The target is 8-oxo-dGTP diphosphatase from Clostridia.

Target sequence: MAEYWDIYNKNFEKINKRVKRGDKLEDDEYHLVINAWIVNSKGEFLITQRVATKPHPLMWECTGGSAIEGDNPLDACVREIKEEVGLDIDVKTARHIGTTIRYYKNCPDILDVWLFKSDADISEITIQEEEVNDVMWADKKKILDLHYAGKFEANAFFGDVISKSEF

Starting nanobody, numbered sequentially along the chain: QVQLVESGGGLVQPGRSLRLSCAASGYPLRYLFVAWYRQAPGKQRELVASIDYRGSTDYADSVKGRFTISRDNGKNTVYLQMNSLKPEDTAVYYCNVPVQDYWGQGTQVTVSS

Here is the predicted structure of the unmutated complex.
Amino acid sequence: MAEYWDIYNKNFEKINKRVKRGDKLEDDEYHLVINAWIVNSKGEFLITQRVATKPHPLMWECTGGSAIEGDNPLDACVREIKEEVGLDIDVKTARHIGTTIRYYKNCPDILDVWLFKSDADISEITIQEEEVNDVMWADKKKILDLHYAGKFEANAFFGDVISKSEF
Amino acid sequence: QVQLVESGGGLVQPGRSLRLSCAASGYPLRYLFVAWYRQAPGKQRELVASIDYRGSTDYADSVKGRFTISRDNGKNTVYLQMNSLKPEDTAVYYCNVPVQDYWGQGTQVTVSS
């Protein structure tokens, strides 16, 4: 079954067009990508490690992925969290961190970054083994250590999330 | 970071109507969960009405049938239409994206003869 992306303009407005995942986008066309950070009451973030067989192998990151046709940004966050780590996140805890455009050749995107709250125990986590190799609750120091070791995918707004996000 | 500014409050007689406005900047409002709260003197702040990012609405029992929350995406604004106002509706009204966890000055609504 083919997966489709809704297409946006640079002002984050849908332009009544969809494109099959993986197809080349035209100039000034963007698909939506979300990052969904999750923090617990201990100030730890839920991070996942990418599988060795996918691009950026074994890198640690927050939950994220491309929105699909019909998603609003928060729909995409909730769906990706459920798929990757098996959590039914409370969308009412969502906090918008930032939005930016990434100018990848032939596949530019809008990156929309959100933060959620959850005290789920690690035993409640179910990883999507096709995409995720490992998962952990990591405090700020651990994430920074991974980052300085070149093992953390630090997307836009990483500093904002790490420095000021509390439960 | 989204920012919200409330307006439209005032002094009105019982049975009259007011429309409150919550203008947003910094993010498209159509993608947000937005709520109106109110706080009367000496009382806790209470949820009045909400609209989620899909457009689904919810209301406190005390205002059902009288208040309507709506969204105008073109103006990036959420409204609270308040009909059949009663003295017990007297309060400072705040709009909020619940997870932003900050409160502005609000807008005063006073219902009195």

All structures and binding outcomes here come from computation, not measurement.

## Step 1: Y53Q

The computed result for Y53Q is weaker binding. The binder's Tyr53, in CDR2, packs against the target's helical residues Leu74, Asp75 and Val91. Glutamine may cover this partly hydrophobic patch less well than a ring, though the variant has no reliable pose to confirm it.

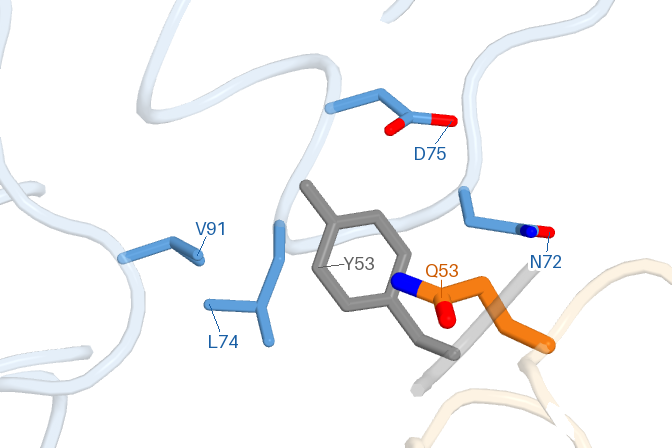
Y53Q near the target's Leu74, Asp75 and Val91, with the old side chain gray, the new one orange and target residues blue. In every panel, a dashed line is a polar contact in that particular model; the description keeps to bonds found in a majority of the models.

## Step 2: Y27F, F33Y and V99M

Computationally, the binder carrying Y27F, F33Y and V99M binds far less well than the starting design. Y27F removes the CDR1 hydroxyl that can hydrogen-bond to the target's Asp112, F33Y adds a hydroxyl near its Lys92, and V99M lengthens a CDR3 side chain lying against its Thr93, Ala94 and Arg95. The variant cannot be placed with confidence, and the three effects cannot be separated.

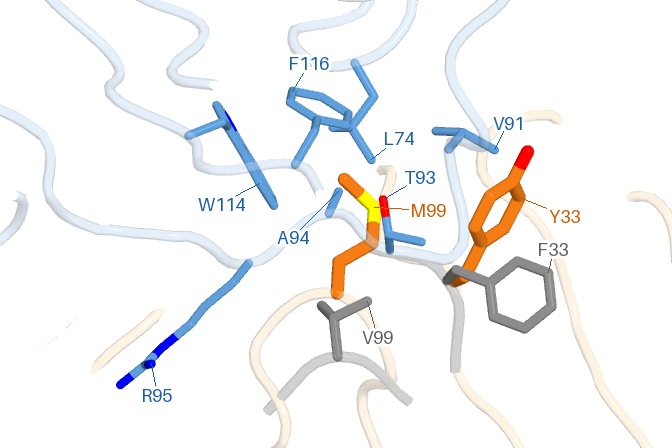
V99M and F33Y, laid onto the earlier pose, near the target's Val91, Thr93, Ala94 and Arg95.

## Step 3: L32P

Carrying L32P, the binder is predicted to interact much more weakly. Leu32 in CDR1 rests on Trp114, in a target strand. Proline has less reach and constrains the backbone, so it could lose that contact or distort the loop, but its pose is uncertain.

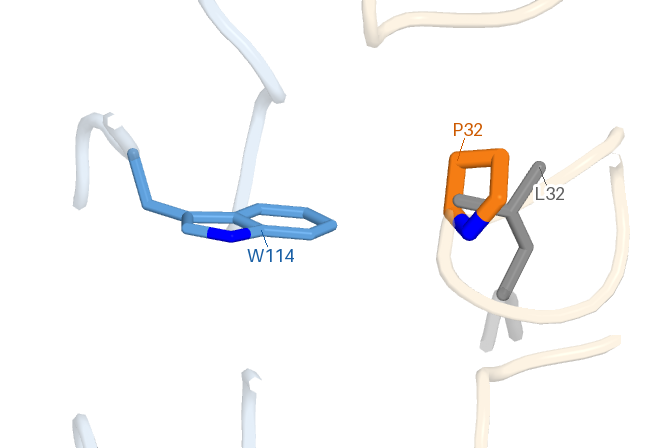
L32P beside the target's Trp114.

## Step 4: R30Q

With R30Q, the complex is expected to be more stable, and this becomes the best design so far. Arg30 in CDR1 only grazes the target's Asn72, and Gln30 makes no persistent contact with the target. The contacts do not explain the gain.

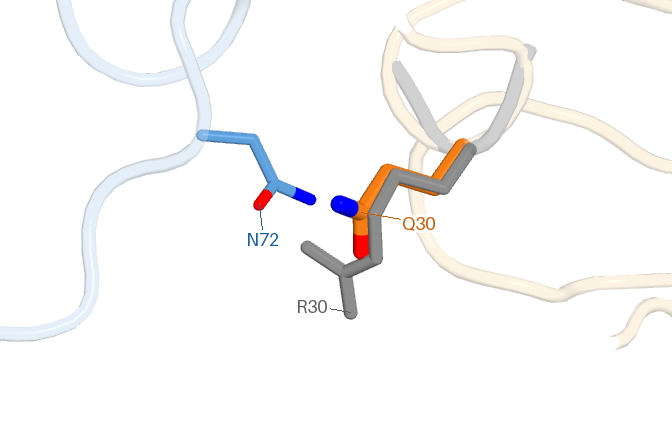
R30Q near the target's Asn72.

## Step 5: L32R

L32R is predicted to reduce affinity sharply relative to the best design so far. It puts a long, charged side chain where leucine meets the target's Trp114, and no dependable pose emerges. Arginine can stack on tryptophan, but this site seems to prefer leucine's compact hydrocarbon.

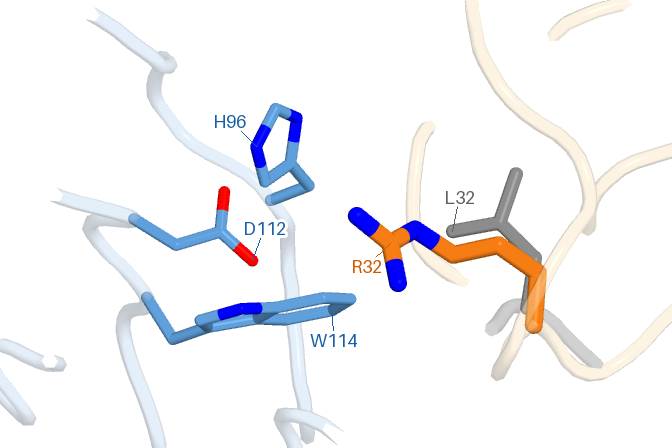
L32R, laid onto the earlier pose, near the target's His96, Asp112 and Trp114.

## Step 6: V99N

Once V99N is made, the modelled interaction strengthens, and the mutation joins R30Q in the best design so far. Val99 packs on the target's Ala94 and Arg95, whereas Asn99 packs on Thr93 and hydrogen-bonds to the backbone of Lys92, Thr93 and Ala94. Here a target helix ends, and an amide probably suits the backbone groups left available.

Elsewhere, the binder's Tyr53 gains a hydrogen bond to the target's Asp75, while its Gln100 stops packing on the target's Arg95 and His96.

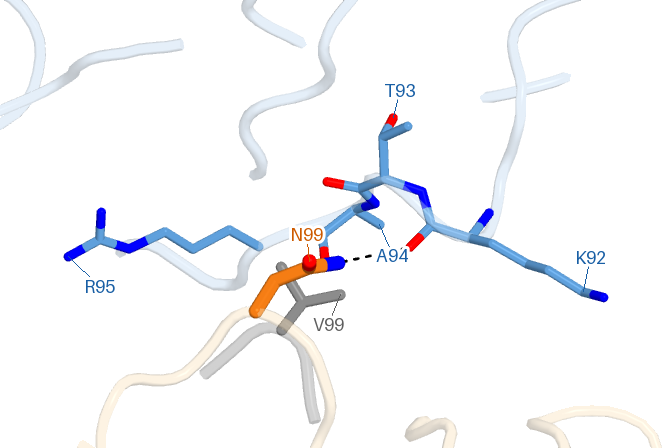
V99N beside the target's Lys92, Thr93, Ala94 and Arg95.

## Step 7: Y27W, P28N and Y53F

For Y27W, P28N and Y53F together, computed binding is far weaker. Y27W enlarges a ring lodged among the target's Phe12, His96, Asp112 and Trp114. P28N replaces a proline resting on the target's Phe12, and Y53F removes the hydroxyl available to its Asp75. Any of these could matter, and there is no trustworthy pose to distinguish them.

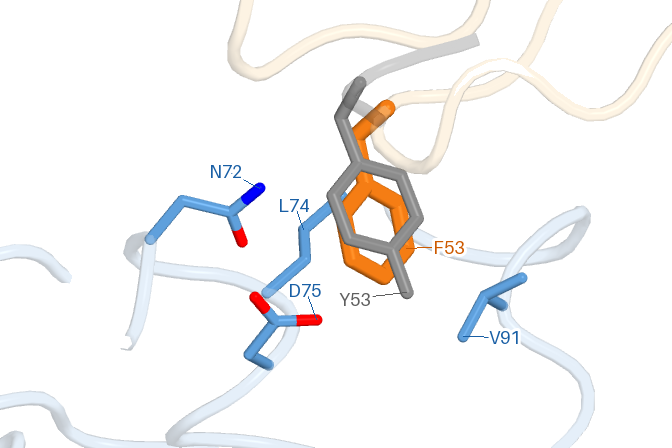
Y53F near the target's Asn72, Leu74, Asp75 and Val91.

## Step 8: P28W

In the calculation, the binder with P28W compares unfavorably with the best design so far. Trp28 keeps proline's contact with the target's Phe12 and also reaches its Thr99. In CDR3, however, Asn99 loses its hydrogen bond to the target's Ala94 backbone, and Gln100 loses its bond to the His96 backbone. The bulky ring may shift the binder enough to cost more than it adds.

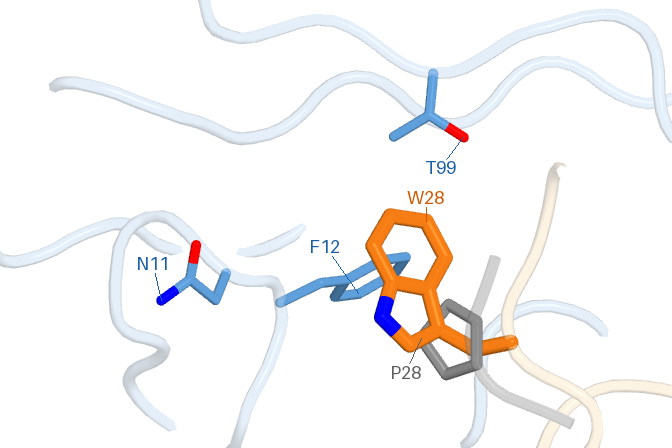
P28W near the target's Asn11, Phe12 and Thr99.

## Step 9: L32E

With L32E, the predicted interaction is much weaker than that of the best design so far. The pose is unresolved, but a carboxylate would be a poor partner for the target's Trp114. Proline, arginine and glutamate all fare badly here, suggesting that both leucine's shape and its nonpolar character matter.

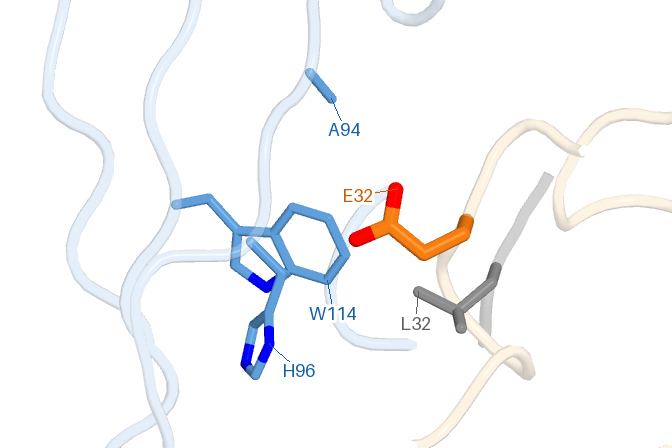
L32E near the target's Ala94, His96 and Trp114.

## Step 10: Y27R

If the binder acquires Y27R, the complex is expected to be far less stable. Tyr27 packs among the target's Phe12, His96, Asp112 and Trp114 and hydrogen-bonds to Asp112. Arginine could in principle pair with that aspartate, yet the model finds no convincing pose. The site probably needs tyrosine's combination of a flat ring and a polar tip.

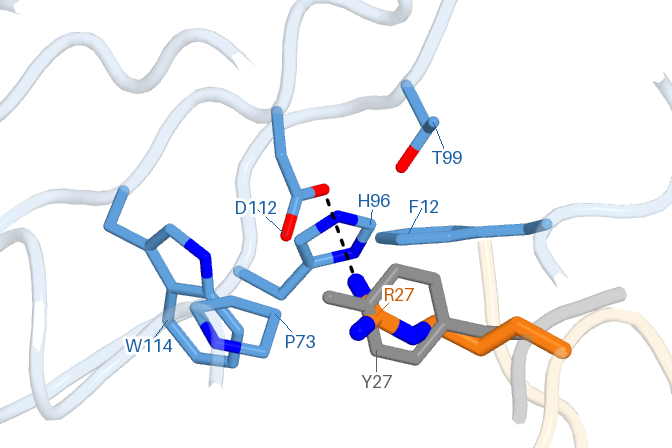
Y27R among the target's Phe12, His96, Asp112 and Trp114.

## Step 11: F33Y

F33Y, now on its own, is predicted to lower affinity. Phe33 in CDR1 only brushes the target's Lys92 at this stage, while Tyr33 packs on its Leu74 and Val91. The added packing does not account for the result, though placing a hydroxyl against those hydrophobic side chains may carry a cost.

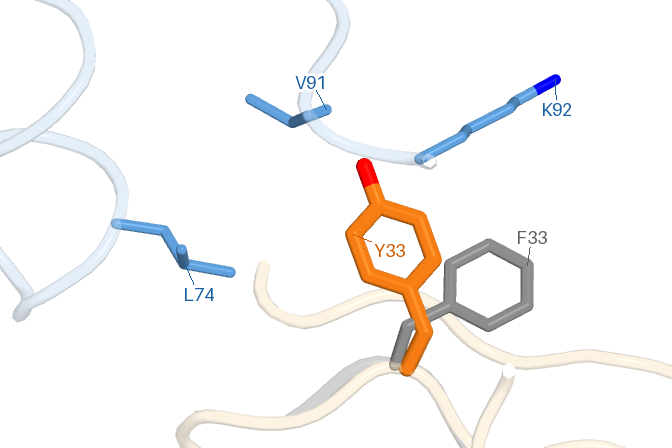
F33Y near the target's Leu74, Val91 and Lys92.

## Step 12: R54S, N99F and Q100R

Once R54S, N99F and Q100R are made, the modelled interaction is severely undermined. R54S removes the CDR2 salt bridge to the target's Asp75, and N99F removes the amide that suits its Lys92 to Ala94 backbone. Q100R changes a residue hydrogen-bonded to the target's His96 backbone. No pose is well supported, and the loss cannot be assigned to one mutation.

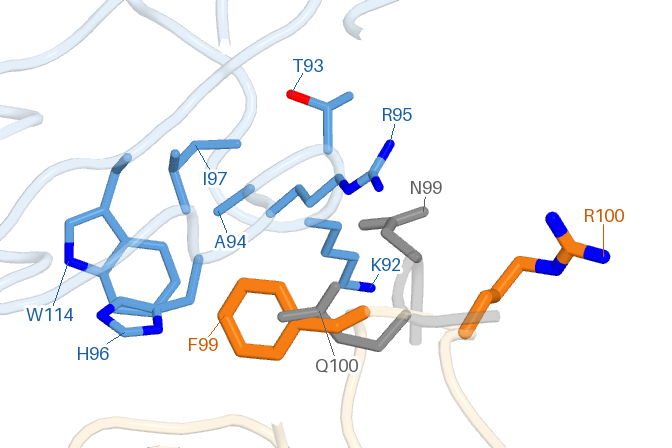
N99F and Q100R, laid onto the earlier pose, along the target's Lys92 to Ile97.

## Step 13: Y31L

Computed binding for Y31L is far weaker. Like Tyr31, Leu31 in CDR1 packs on the target's Phe12, Asn72 and Pro73, but the hydrogen bond to the Phe12 backbone disappears. That bond is the likeliest explanation, although leucine also offers less flat surface than the ring.

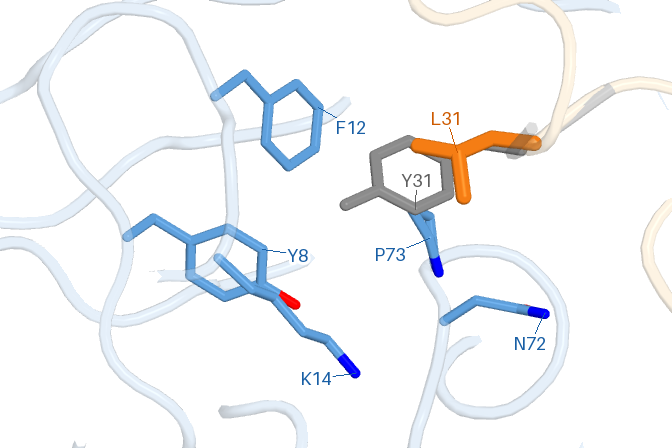
Y31L beside the target's Phe12, Asn72 and Pro73.

## Step 14: F33P, Y53R and N99S

Computationally, the binder carrying F33P, Y53R and N99S falls far behind the best design so far. Pro33 makes no lasting target contact. Arg53 forms a salt bridge with the target's Asp75 and still touches Leu74, but loses tyrosine's packing on Asn72 and Val91. Ser99 only skims the target's Lys92, Ala94 and Arg95, without asparagine's backbone hydrogen bonds. The combined losses apparently outweigh the new charge pair.

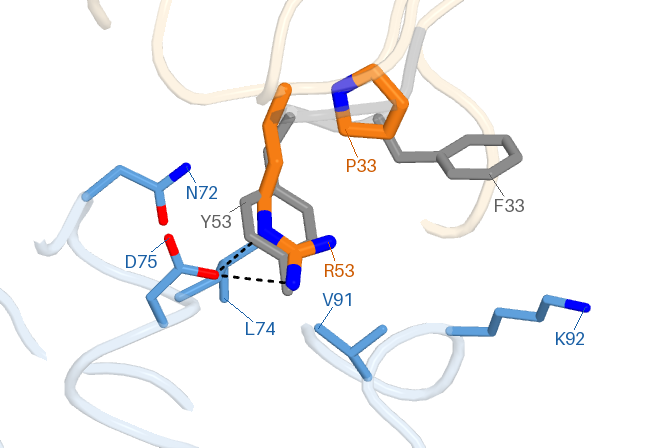
Y53R and F33P near the target's Leu74, Asp75, Val91 and Lys92.

## Step 15: F33L, Y53H and P98Y

Carrying F33L, Y53H and P98Y, the binder is predicted to interact more strongly, and all three enter the best design so far. Leu33 packs on the target's Val91 and Lys92, where phenylalanine made only a glancing contact with Lys92. His53 no longer reaches the target's Asn72 but keeps the Leu74 and Val91 packing and the Asp75 hydrogen bond. In CDR3, Pro98 scarcely met the target's Ala94, whereas Tyr98 lies against its Lys92.

The binder's Asn99 also gains packing on Ala94, while its Tyr31 leaves Asn72 and its Gln100 loses the bond to the His96 backbone. Better coverage of the target's Val91 and Lys92 plausibly helps, but no mutation can be credited alone.

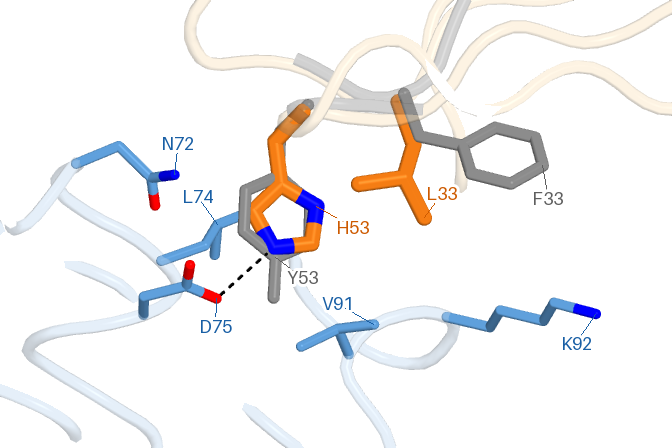
Y53H and F33L near the target's Leu74, Asp75, Val91 and Lys92.

## Step 16: H53R

With H53R, the complex is expected to be much less stable. Arg53 keeps histidine's packing on the target's Leu74 and Val91, turns the Asp75 hydrogen bond into a salt bridge, and both packs on and hydrogen-bonds to Asn72. The binder's Asn99 loses its packing on Ala94, but the contacts hardly explain so large a drop. Ordering a flexible, charged side chain next to the binder's own Arg54 may be costly.

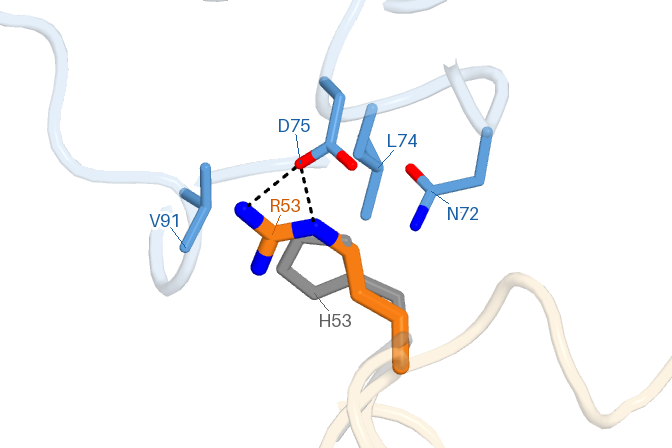
H53R near the target's Asn72, Leu74, Asp75 and Val91.

## What the target wants

The best design overall comes from step 15 and carries R30Q, F33L, Y53H, P98Y and V99N. It has a confidently modelled interface and is predicted to bind far better than the start.

Final sequence: QVQLVESGGGLVQPGRSLRLSCAASGYPLQYLLVAWYRQAPGKQRELVASIDHRGSTDYADSVKGRFTISRDNGKNTVYLQMNSLKPEDTAVYYCNVYNQDYWGQGTQVTVSS

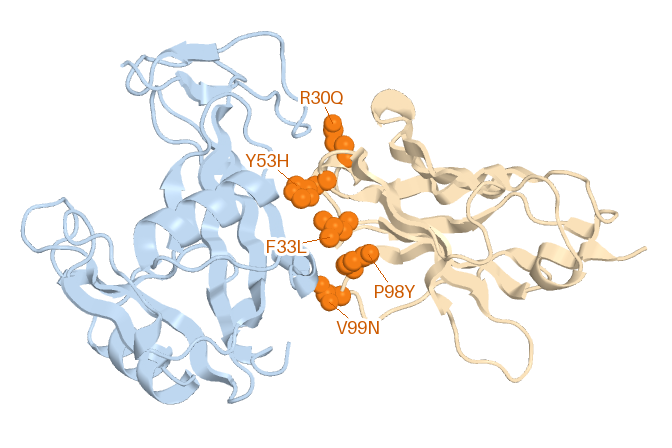
The whole final complex, with the target pale blue, the binder pale orange and side chains that differ from the start as orange spheres.

In CDR1, the predictions favor Tyr27 in the aromatic site around the target's Asp112, Pro28 on its Phe12, Tyr31 bonded to the Phe12 backbone, and Leu32 on its Trp114. Glutamine is preferred to arginine at binder position 30, for reasons that remain unclear.

In CDR2, they favor a ring with a hydrogen-bonding group at position 53, covering the target's Leu74 and Val91 while reaching Asp75, which also pairs with the binder's Arg54. In CDR3, they favor the small amide of Asn99 against the target's Lys92 to Ala94 backbone, and the final model also pairs the binder's Asp101 with the target's Arg95. Leu33 and Tyr98 cover the target's Val91 and Lys92 between them, though they and His53 are supported only as a set.

The predictions argue against arginine at binder position 27, tryptophan at 28, leucine at 31, charge or proline at 32, tyrosine at 33, and glutamine or arginine at 53. Extra contacts alone do not make a design better here, and the hydrogen bonds to the target's backbone appear especially worth protecting.